# Single mutations in a nanobody against ribosomal protein uS15m

The target was small ribosomal subunit protein uS15m from Boreoeutheria.

Target sequence: MQAWALPSSLPSSHPLWFVVSVVSLTVKIRSLEEHMQKHQKDKAQKRHLLMSTAKRKKMLKNLRKINYDVFEKICKELGIEYTITPLYCRKAHRRLLIKKALCLRVFQEKQKLKKQKKALKAAAAAAQKQEKQGIPESPSKT

Starting nanobody, numbered sequentially along the chain: QVQLVESGGGLVQPGRSLRLSCAASGYTPDILLMAWYRQAPGKQRELVASILRGGFTLYADSVKGRFTISRDNGKNTVYLQMNSLKPEDTAVYYCNVDFLGYWGQGTQVTVSS

Modelled complex:
């Protein structure tokens, strides 16, 4: 399937270029999604779907920088949920939750120990300062 | 099979107006976008205007303010109101749906004194 030719007078940074690309990719993506619902084993078409989705996100990223108003309207019109970062989110698992709680507890205990060491160092420094003030200093004798 | 039938072209004097129409048939999915392209002799086909199903429009800089695109979603028909026509607008005008590779015969618009 061939992407639509853009007008030769439009530079690749023009908002219209990105809008045409986003719409074209959206049509392709919807067709691929429909196909994948019926043929989940077709890995070649799934690869095309993932590539087209990534390319559309790239075009939307650039459009957002160039003209936010057009970007917002296009996303609303096409029903596209734009995300700035990849969704890397694993569902919370009981073992992972326990591990995170243990890591947090270890961190908190290390902070308590660090505060205790600073307090002991400050107390030792204060005691040293009082001891020094109580001893007369011998002046250098010419 | 997608079929596109353009109409409404003709010979007009500069400064006058024309209204083009295009009916799309044979396309099973809901049409997201309808567009007008034009191709002048010896030049590449260029995008003139586009309109999304919800009414959002975009225009080429050369026609902005002079041309108005509209659509009738119930008839799968797109219109192009061309005002203040210039000799530079002389071309064969083609409609398009969803930026697919299907084209009709187009409709000739000639702006000449």
């Amino acid at each position: 399937m061939q992407a639509w030719a853009l007008p030769s007078s439009l530079p690749s940074s023009h908002p219209l270029w990105f809008v045409v690309s986003v719409v074209s990719l959206t049509v392709k993506i919807r067709s691929l999604e429909e196909h994948m619902q019926k043929h989940q084993k077709d890995k070649a078409q799934k690869r095309h779907l993932l590539m087209s989705t990534a390319k559309r996100k790239k075009m939307l990223k650039n459009l957002r920088k160039i003209n936010y108003d057009v970007f917002e309207k296009i996303c609303k019109e096409l029903g596209i949920e734009y995300t700035i970062t990849p969704l890397y989110c694993r569902k919370a698992h009981r073992r992972l939750l326990i591990k995170k709680a243990l890591c947090l507890r270890v961190f908190q205990e290390k902070q308590k120990l660090k505060k205790q060491k600073k307090a002991l160092k400050a107390a030792a420094a204060a005691a040293q300062k009082q001891e020094k003030q109580g001893i007369p200093e011998s002046p250098s004798k010419t | 099979q997608v079929q596109l039938v353009e109409s409404g072209g003709g010979l007009v004097q500069p400064g006058r107006s024309l209204r083009l129409s295009c009916a799309a048939s044979g396309y099973t999915p809901d049409i997201l976008l309808m567009a007008w392209y034009r191709q002048a002799p010896g030049k590449q086909r260029e995008l003139v205007a586009s309109i999304l199903r919800g009414g959002f429009t975009l225009y080429a800089d050369s026609v902005k303010g002079r041309f108005t695109i509209s659509r009738d979603n119930g008839k799968n028909t797109v219109y192009l109101q061309m005002n203040s026509l210039k000799p530079e607008d002389t071309a064969v005008y083609y409609c398009n749906v969803d930026f697919l590779g299907y084209w009709g015969q187009g409709t000739q618009v000639t702006v000449s004194s």

All structures and binding outcomes here are computed predictions, with no laboratory measurement behind them.

1. Leu33Lys changed a CDR1 residue of the nanobody that lay against the target's Val23. The variant ranked far worse than the starting design, which was retained. It could not be placed reliably on the target, so its contacts are unknown. A charged amine beside a valine would probably have to shed water without finding a polar partner in return.

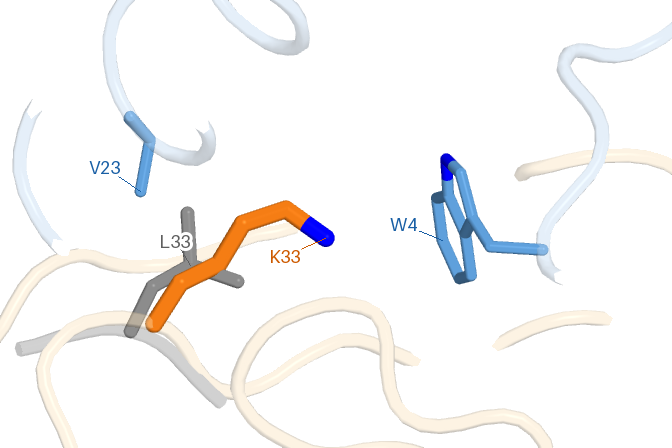
Leu33Lys beside the target's Trp4 and Val23, with the old side chain in gray, the new one in orange and target residues in blue. Throughout, dashed lines are the polar contacts of just the one model drawn; the text counts only contacts that most of the models share.

2. Tyr102Ser altered a CDR3 residue that had no stable contact with the target. The ranking was essentially unchanged, and the mutation was not kept. Serine made no stable contact either, which suggests that the ring contributed little. Elsewhere, the binder's Leu58 gained contact with the target's Val70, while its Phe56 and Phe99 lost contact with the target's Glu77 and Val23, respectively.

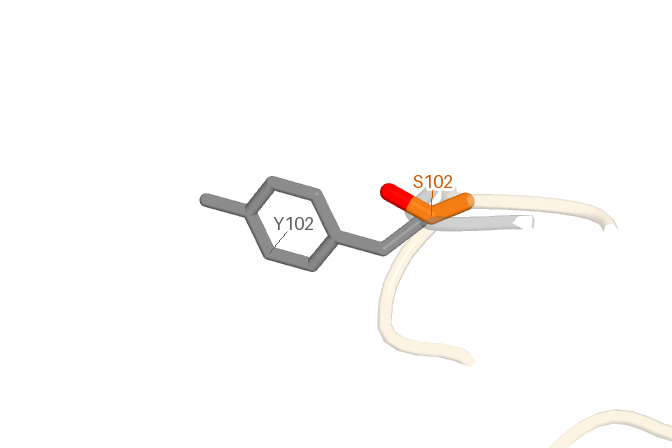
Tyr102Ser, with no target residue near enough to be drawn.

3. In CDR2, Leu52Asn replaced a leucine that rested against the target's Glu77. This was predicted to diminish binding greatly, and leucine stayed. No dependable model of the complex emerged. Asparagine is close to leucine in size but polar, and it may have been a poor match for the nearby nonpolar target residues, including Ile74 and Leu78.

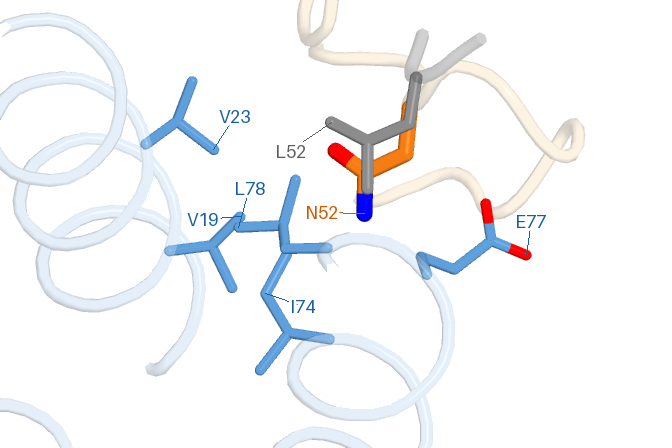
Leu52Asn among the target's Val19, Val23, Ile74, Glu77 and Leu78.

4. Gly55Ile added a branched side chain at a CDR2 position that only grazed the target's Glu77. The variant ranked worse and was set aside. Isoleucine made no more of that contact, and the neighboring binder residue, Phe56, lost its hold on the target's Ile74 and Glu77. Glycine allows backbone angles that isoleucine resists, so the mutation may have distorted the loop.

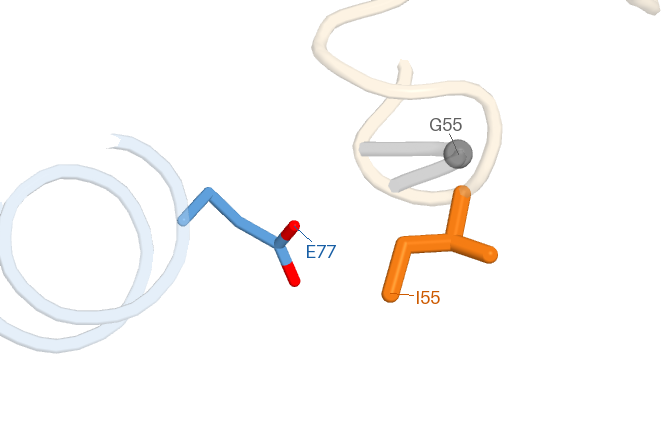
Gly55Ile next to the target's Glu77.

5. Leu32Val shortened a CDR1 side chain that leaned on the target's Arg30. Predicted binding diminished, leaving the starting sequence as the best design so far. The variant's position on the target was too uncertain for contacts to be assigned. Valine is also hydrophobic, so its shorter reach or its branching near the backbone was the likelier cause.

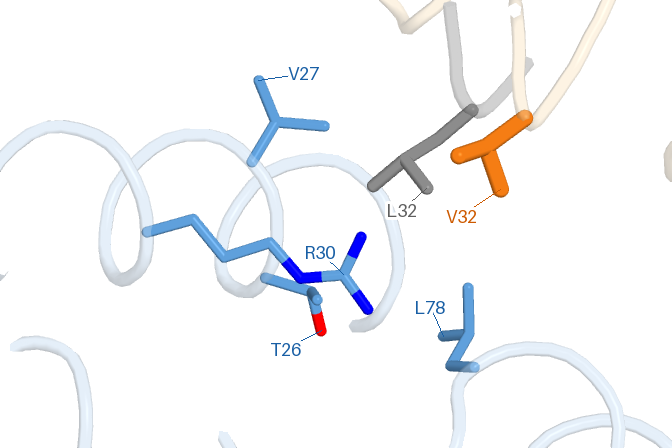
Leu32Val with the target's Thr26, Val27, Arg30 and Leu78.

6. Phe56Tyr added a hydroxyl to a CDR2 ring that lay across the target's Val70, Lys73, Ile74 and Glu77. The variant ranked better and became the best design so far. Tyrosine kept these contacts except that with Ile74, and its backbone formed a hydrogen bond to Glu77. The backbone of the binder's Gly55 also bonded to Glu77, and the binder's Arg53 bonded to that glutamate's backbone. The gain probably came from a better seating of the whole loop, since no bond from the hydroxyl itself was seen.

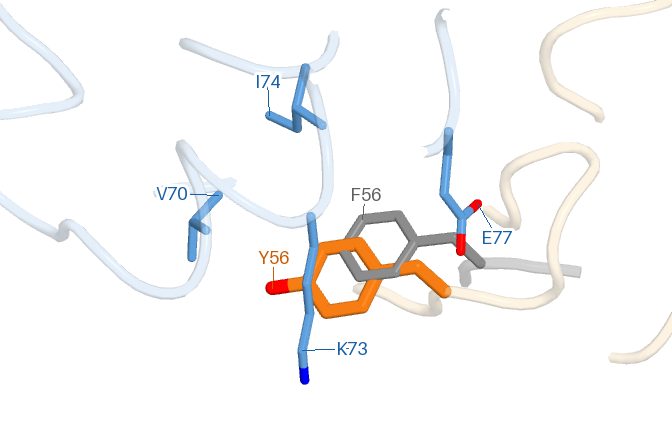
Phe56Tyr against the target's Val70, Lys73, Ile74 and Glu77.

7. Leu52Ile swapped one isomer for another in CDR2, where leucine now touched the target's Ile74 and Glu77. The variant ranked far worse than the Phe56Tyr design and was dropped. Isoleucine kept both contacts, but the backbones of the binder's Gly55 and Tyr56 no longer bonded to Glu77. Moving the branch to the beta carbon may have shifted the loop enough to break those bonds.

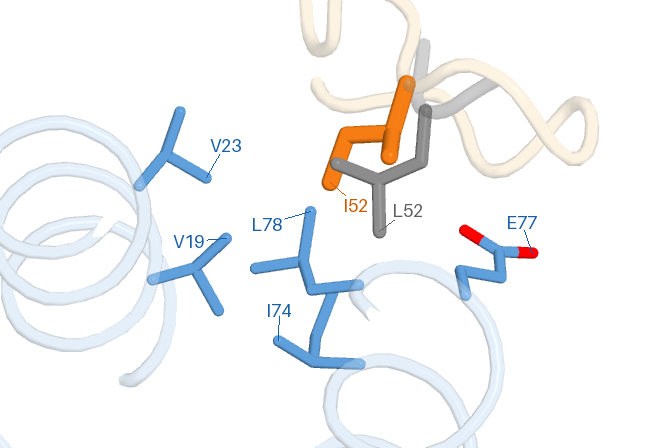
Leu52Ile among the target's Val19, Val23, Ile74, Glu77 and Leu78.

8. Leu32Ile made the same exchange in CDR1, at a leucine that touched the target's Thr26, Arg30 and Leu78. A large fall in binding was predicted, so leucine remained. Isoleucine reached only Arg30. The binder's Arg53 and Gly55 lost their hydrogen bonds to the target's Glu77, and Arg53 also moved away from the like charge of Arg30. Leucine's shape apparently helped to bridge these target residues and steady the adjacent CDR2.

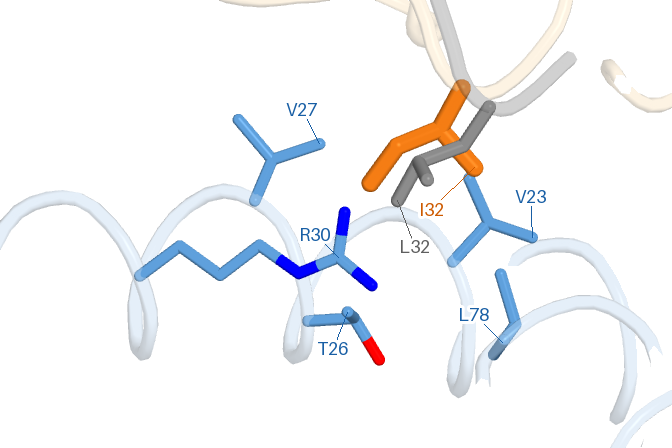
Leu32Ile with the target's Val23, Thr26, Val27, Arg30 and Leu78.

9. Leu52His put an imidazole ring in place of the CDR2 leucine that touched the target's Ile74 and Glu77. It ranked far worse and was not carried forward. The model gave no trustworthy binding arrangement. A flat, polar ring presumably could not fill the space as leucine did, whatever bond it might have offered the glutamate.

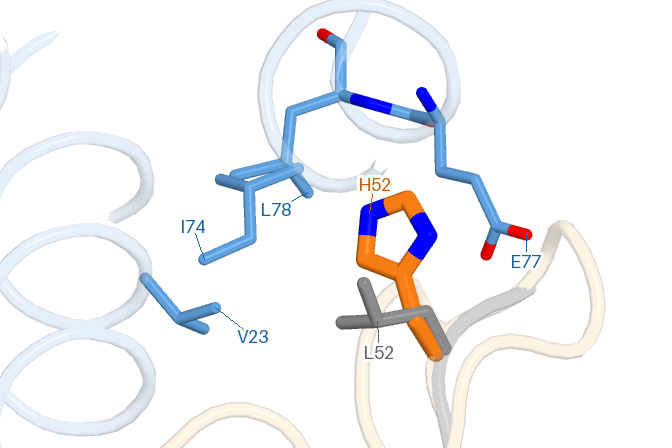
Leu52His, overlaid on the earlier design's pose, with the target's Val23, Ile74, Glu77 and Leu78.

10. Leu32Asp introduced a negative charge where the CDR1 leucine met the target's Thr26, Arg30 and Leu78. The mutation was predicted to diminish binding sharply and was discarded. Aspartate did form a salt bridge with Arg30, but leucine's nonpolar contacts disappeared, as did the hydrogen bonds from the binder's Arg53, Gly55 and Tyr56 to the target's Glu77. The charge pair apparently could not replace the fit that leucine provided.

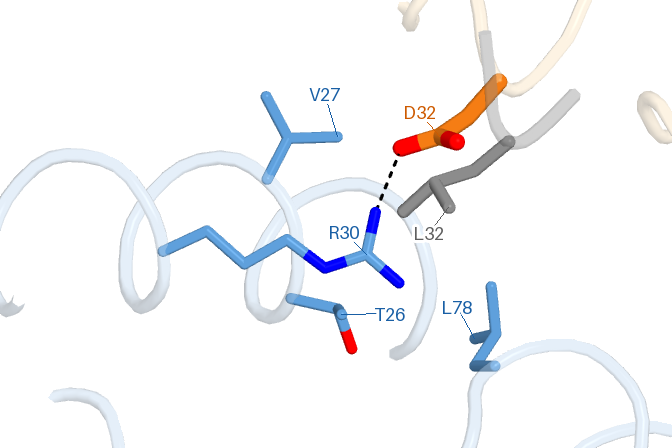
Leu32Asp with the target's Thr26, Val27, Arg30 and Leu78.

11. Arg53Ser removed a CDR2 arginine that bonded to the backbone of the target's Glu77 but also sat near the positive charge of the target's Arg30. The variant ranked worse, and arginine was retained. Serine only brushed Glu77, and the backbone bonds from the binder's Gly55 and Tyr56 to that residue were lost. The target's Ile74 now touched the binder's Tyr56 instead of its Leu52. Arginine's help in anchoring the loop probably outweighed any repulsion.

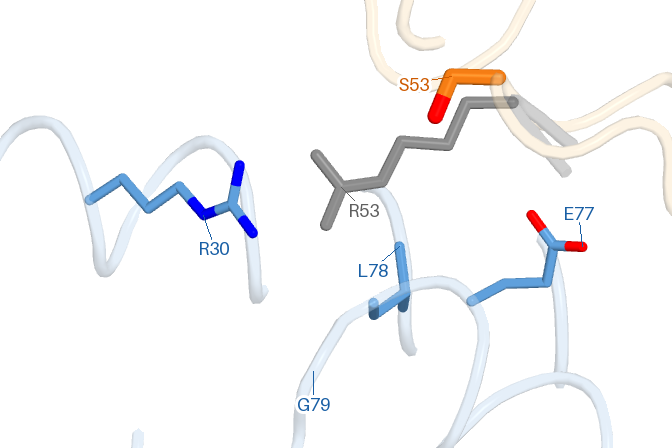
Arg53Ser near the target's Arg30, Glu77, Leu78 and Gly79.

12. Leu52Val trimmed the CDR2 side chain lying against the target's Ile74 and Glu77. This variant ranked far worse, and the Phe56Tyr design stood. Valine touched Glu77 but not Ile74, while the binder's Gly55 lost its hydrogen bond to Glu77 and its Tyr56 no longer lay against that residue. With asparagine, isoleucine and histidine also faring badly, the position seemed to need both leucine's nonpolar character and its shape.

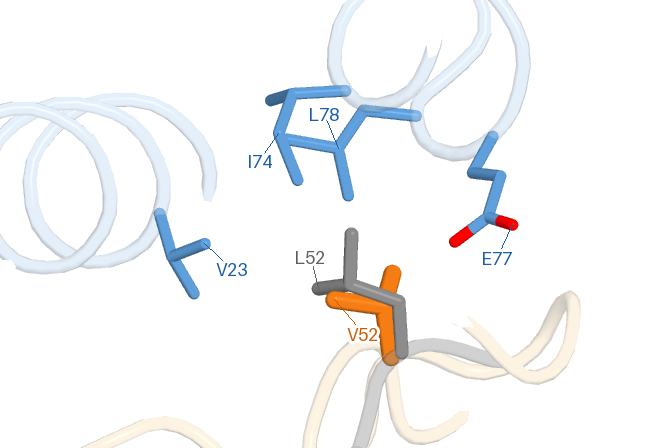
Leu52Val with the target's Val23, Ile74, Glu77 and Leu78.

13. Phe99Val reduced a CDR3 side chain that touched the target's Val19, Val20 and Val23, at a residue whose backbone bonded to that of the target's Ala5. It was predicted to boost binding greatly and joined Phe56Tyr in the best design so far. Valine kept the backbone bond and nestled against Ala5, Val20, Val23 and Ser24. The binder's Leu33 now reached the target's Val20, and its Leu52 reached Val19. The binder's Arg53 drew away from the target's Arg30, although its Gly101 lost a backbone bond to the target's Ala3. Removing the bulky ring probably let the surrounding leucines settle closer to the helix.

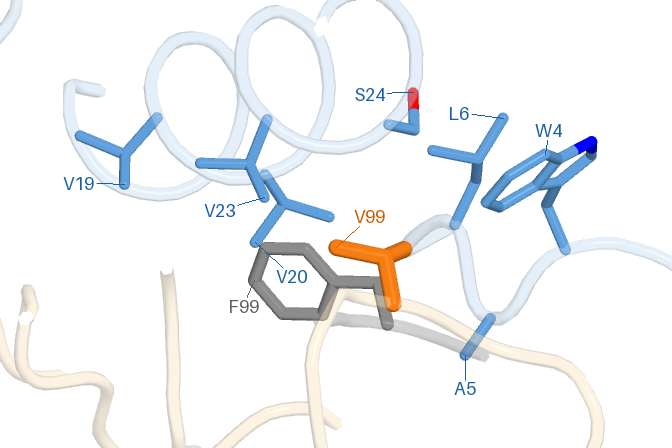
Phe99Val with the target's Trp4, Ala5, Leu6, Val19, Val20, Val23 and Ser24.

14. Tyr27Lys replaced a CDR1 tyrosine that made only glancing contact with the target's Val27. The variant ranked far worse than the Phe56Tyr/Phe99Val design and was not kept. Lysine had no lasting contact with the target, but so small a change does not explain so large a loss. The ring may have supported the conformation of CDR1.

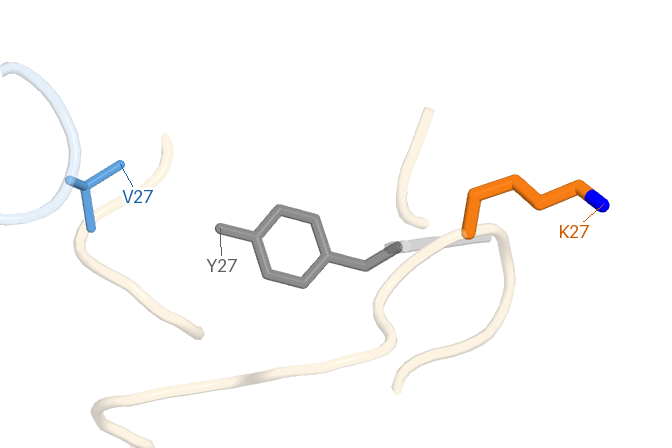
The binder's Tyr27Lys mutation near the target's Val27.

15. Leu100Ile changed a CDR3 leucine that lay against Trp4 in the target's N-terminal loop. Binding was predicted to diminish, and leucine stayed. Isoleucine touched the target's Met1 instead, and the binder's Gly55 lost its backbone bond to the target's Glu77. The mobile end of a chain was probably a poorer partner than the broad tryptophan ring.

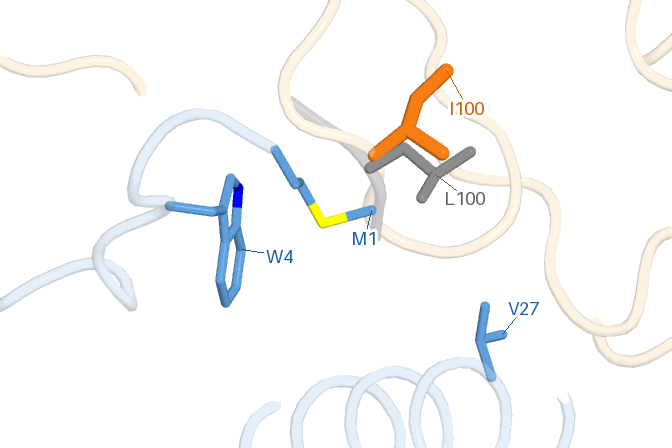
Leu100Ile with the target's Met1, Trp4 and Val27.

16. Leu33Phe enlarged the CDR1 side chain that touched the target's Val20 and Val23. The variant ranked about level with the best design so far and was not adopted. Phenylalanine kept both contacts and added Val19, while the binder's Asp30 backbone and Asp98 side chain formed a hydrogen bond and a salt bridge, respectively, with the target's Arg30. However, the binder's Leu47, Leu52 and Asp61 lost their respective contacts with the target's Pro7, Val19 and His14. The gains and losses seem to have cancelled.

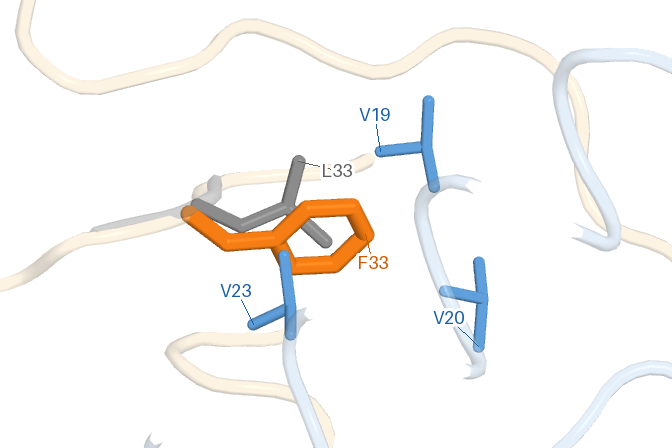
Leu33Phe against the target's Val19, Val20 and Val23.

17. Tyr102Val replaced a CDR3 tyrosine that by now just skimmed the target's Met1. Predicted binding was little changed, and the mutation was not taken up. Valine made no persistent contact with the target. Together with the serine variant, this suggested that the side chain lay outside the working interface.

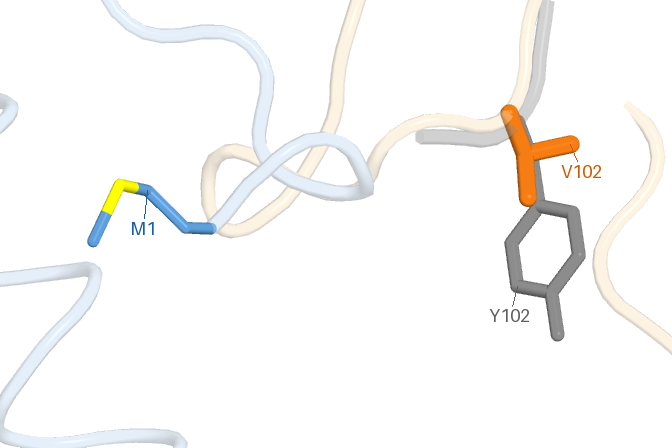
Tyr102Val near the target's Met1.

The best design overall was Phe56Tyr/Phe99Val, which ranked far better than the starting nanobody and had a confidently predicted interface.

Final sequence: QVQLVESGGGLVQPGRSLRLSCAASGYTPDILLMAWYRQAPGKQRELVASILRGGYTLYADSVKGRFTISRDNGKNTVYLQMNSLKPEDTAVYYCNVDVLGYWGQGTQVTVSS

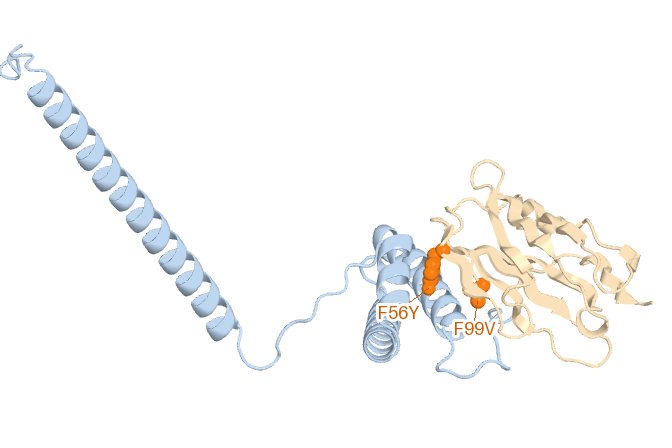
The final complex, with the target in pale blue, the binder in pale orange and the side chains that differ from the start as orange spheres.

The predictions favored a binder that covered the target's helical patch of Val19, Val20 and Val23 with well-fitted nonpolar side chains. Valine suited binder position 99 far better than phenylalanine, while position 33 accepted leucine or phenylalanine but not lysine. The binder's Leu47 and Leu58, which were not varied, extended this surface over the target's Leu16. At the target's N-terminal loop, the favored design paired its Val99 backbone with Ala5 and set its Leu100 against Trp4.

The target's Glu77 was the other focus, held by hydrogen bonds from binder residues 53 to 56. Here the predictions favored arginine at 53, glycine at 55 and tyrosine at 56, supported by leucines at 32 and 52. They also favored keeping the binder's Tyr27, whereas position 102 was indifferent to the changes tried. They argued against polar or beta-branched replacements for the leucines at 32 and 52, against isoleucine at 100, and against trading a close nonpolar fit for a salt bridge to the target's Arg30.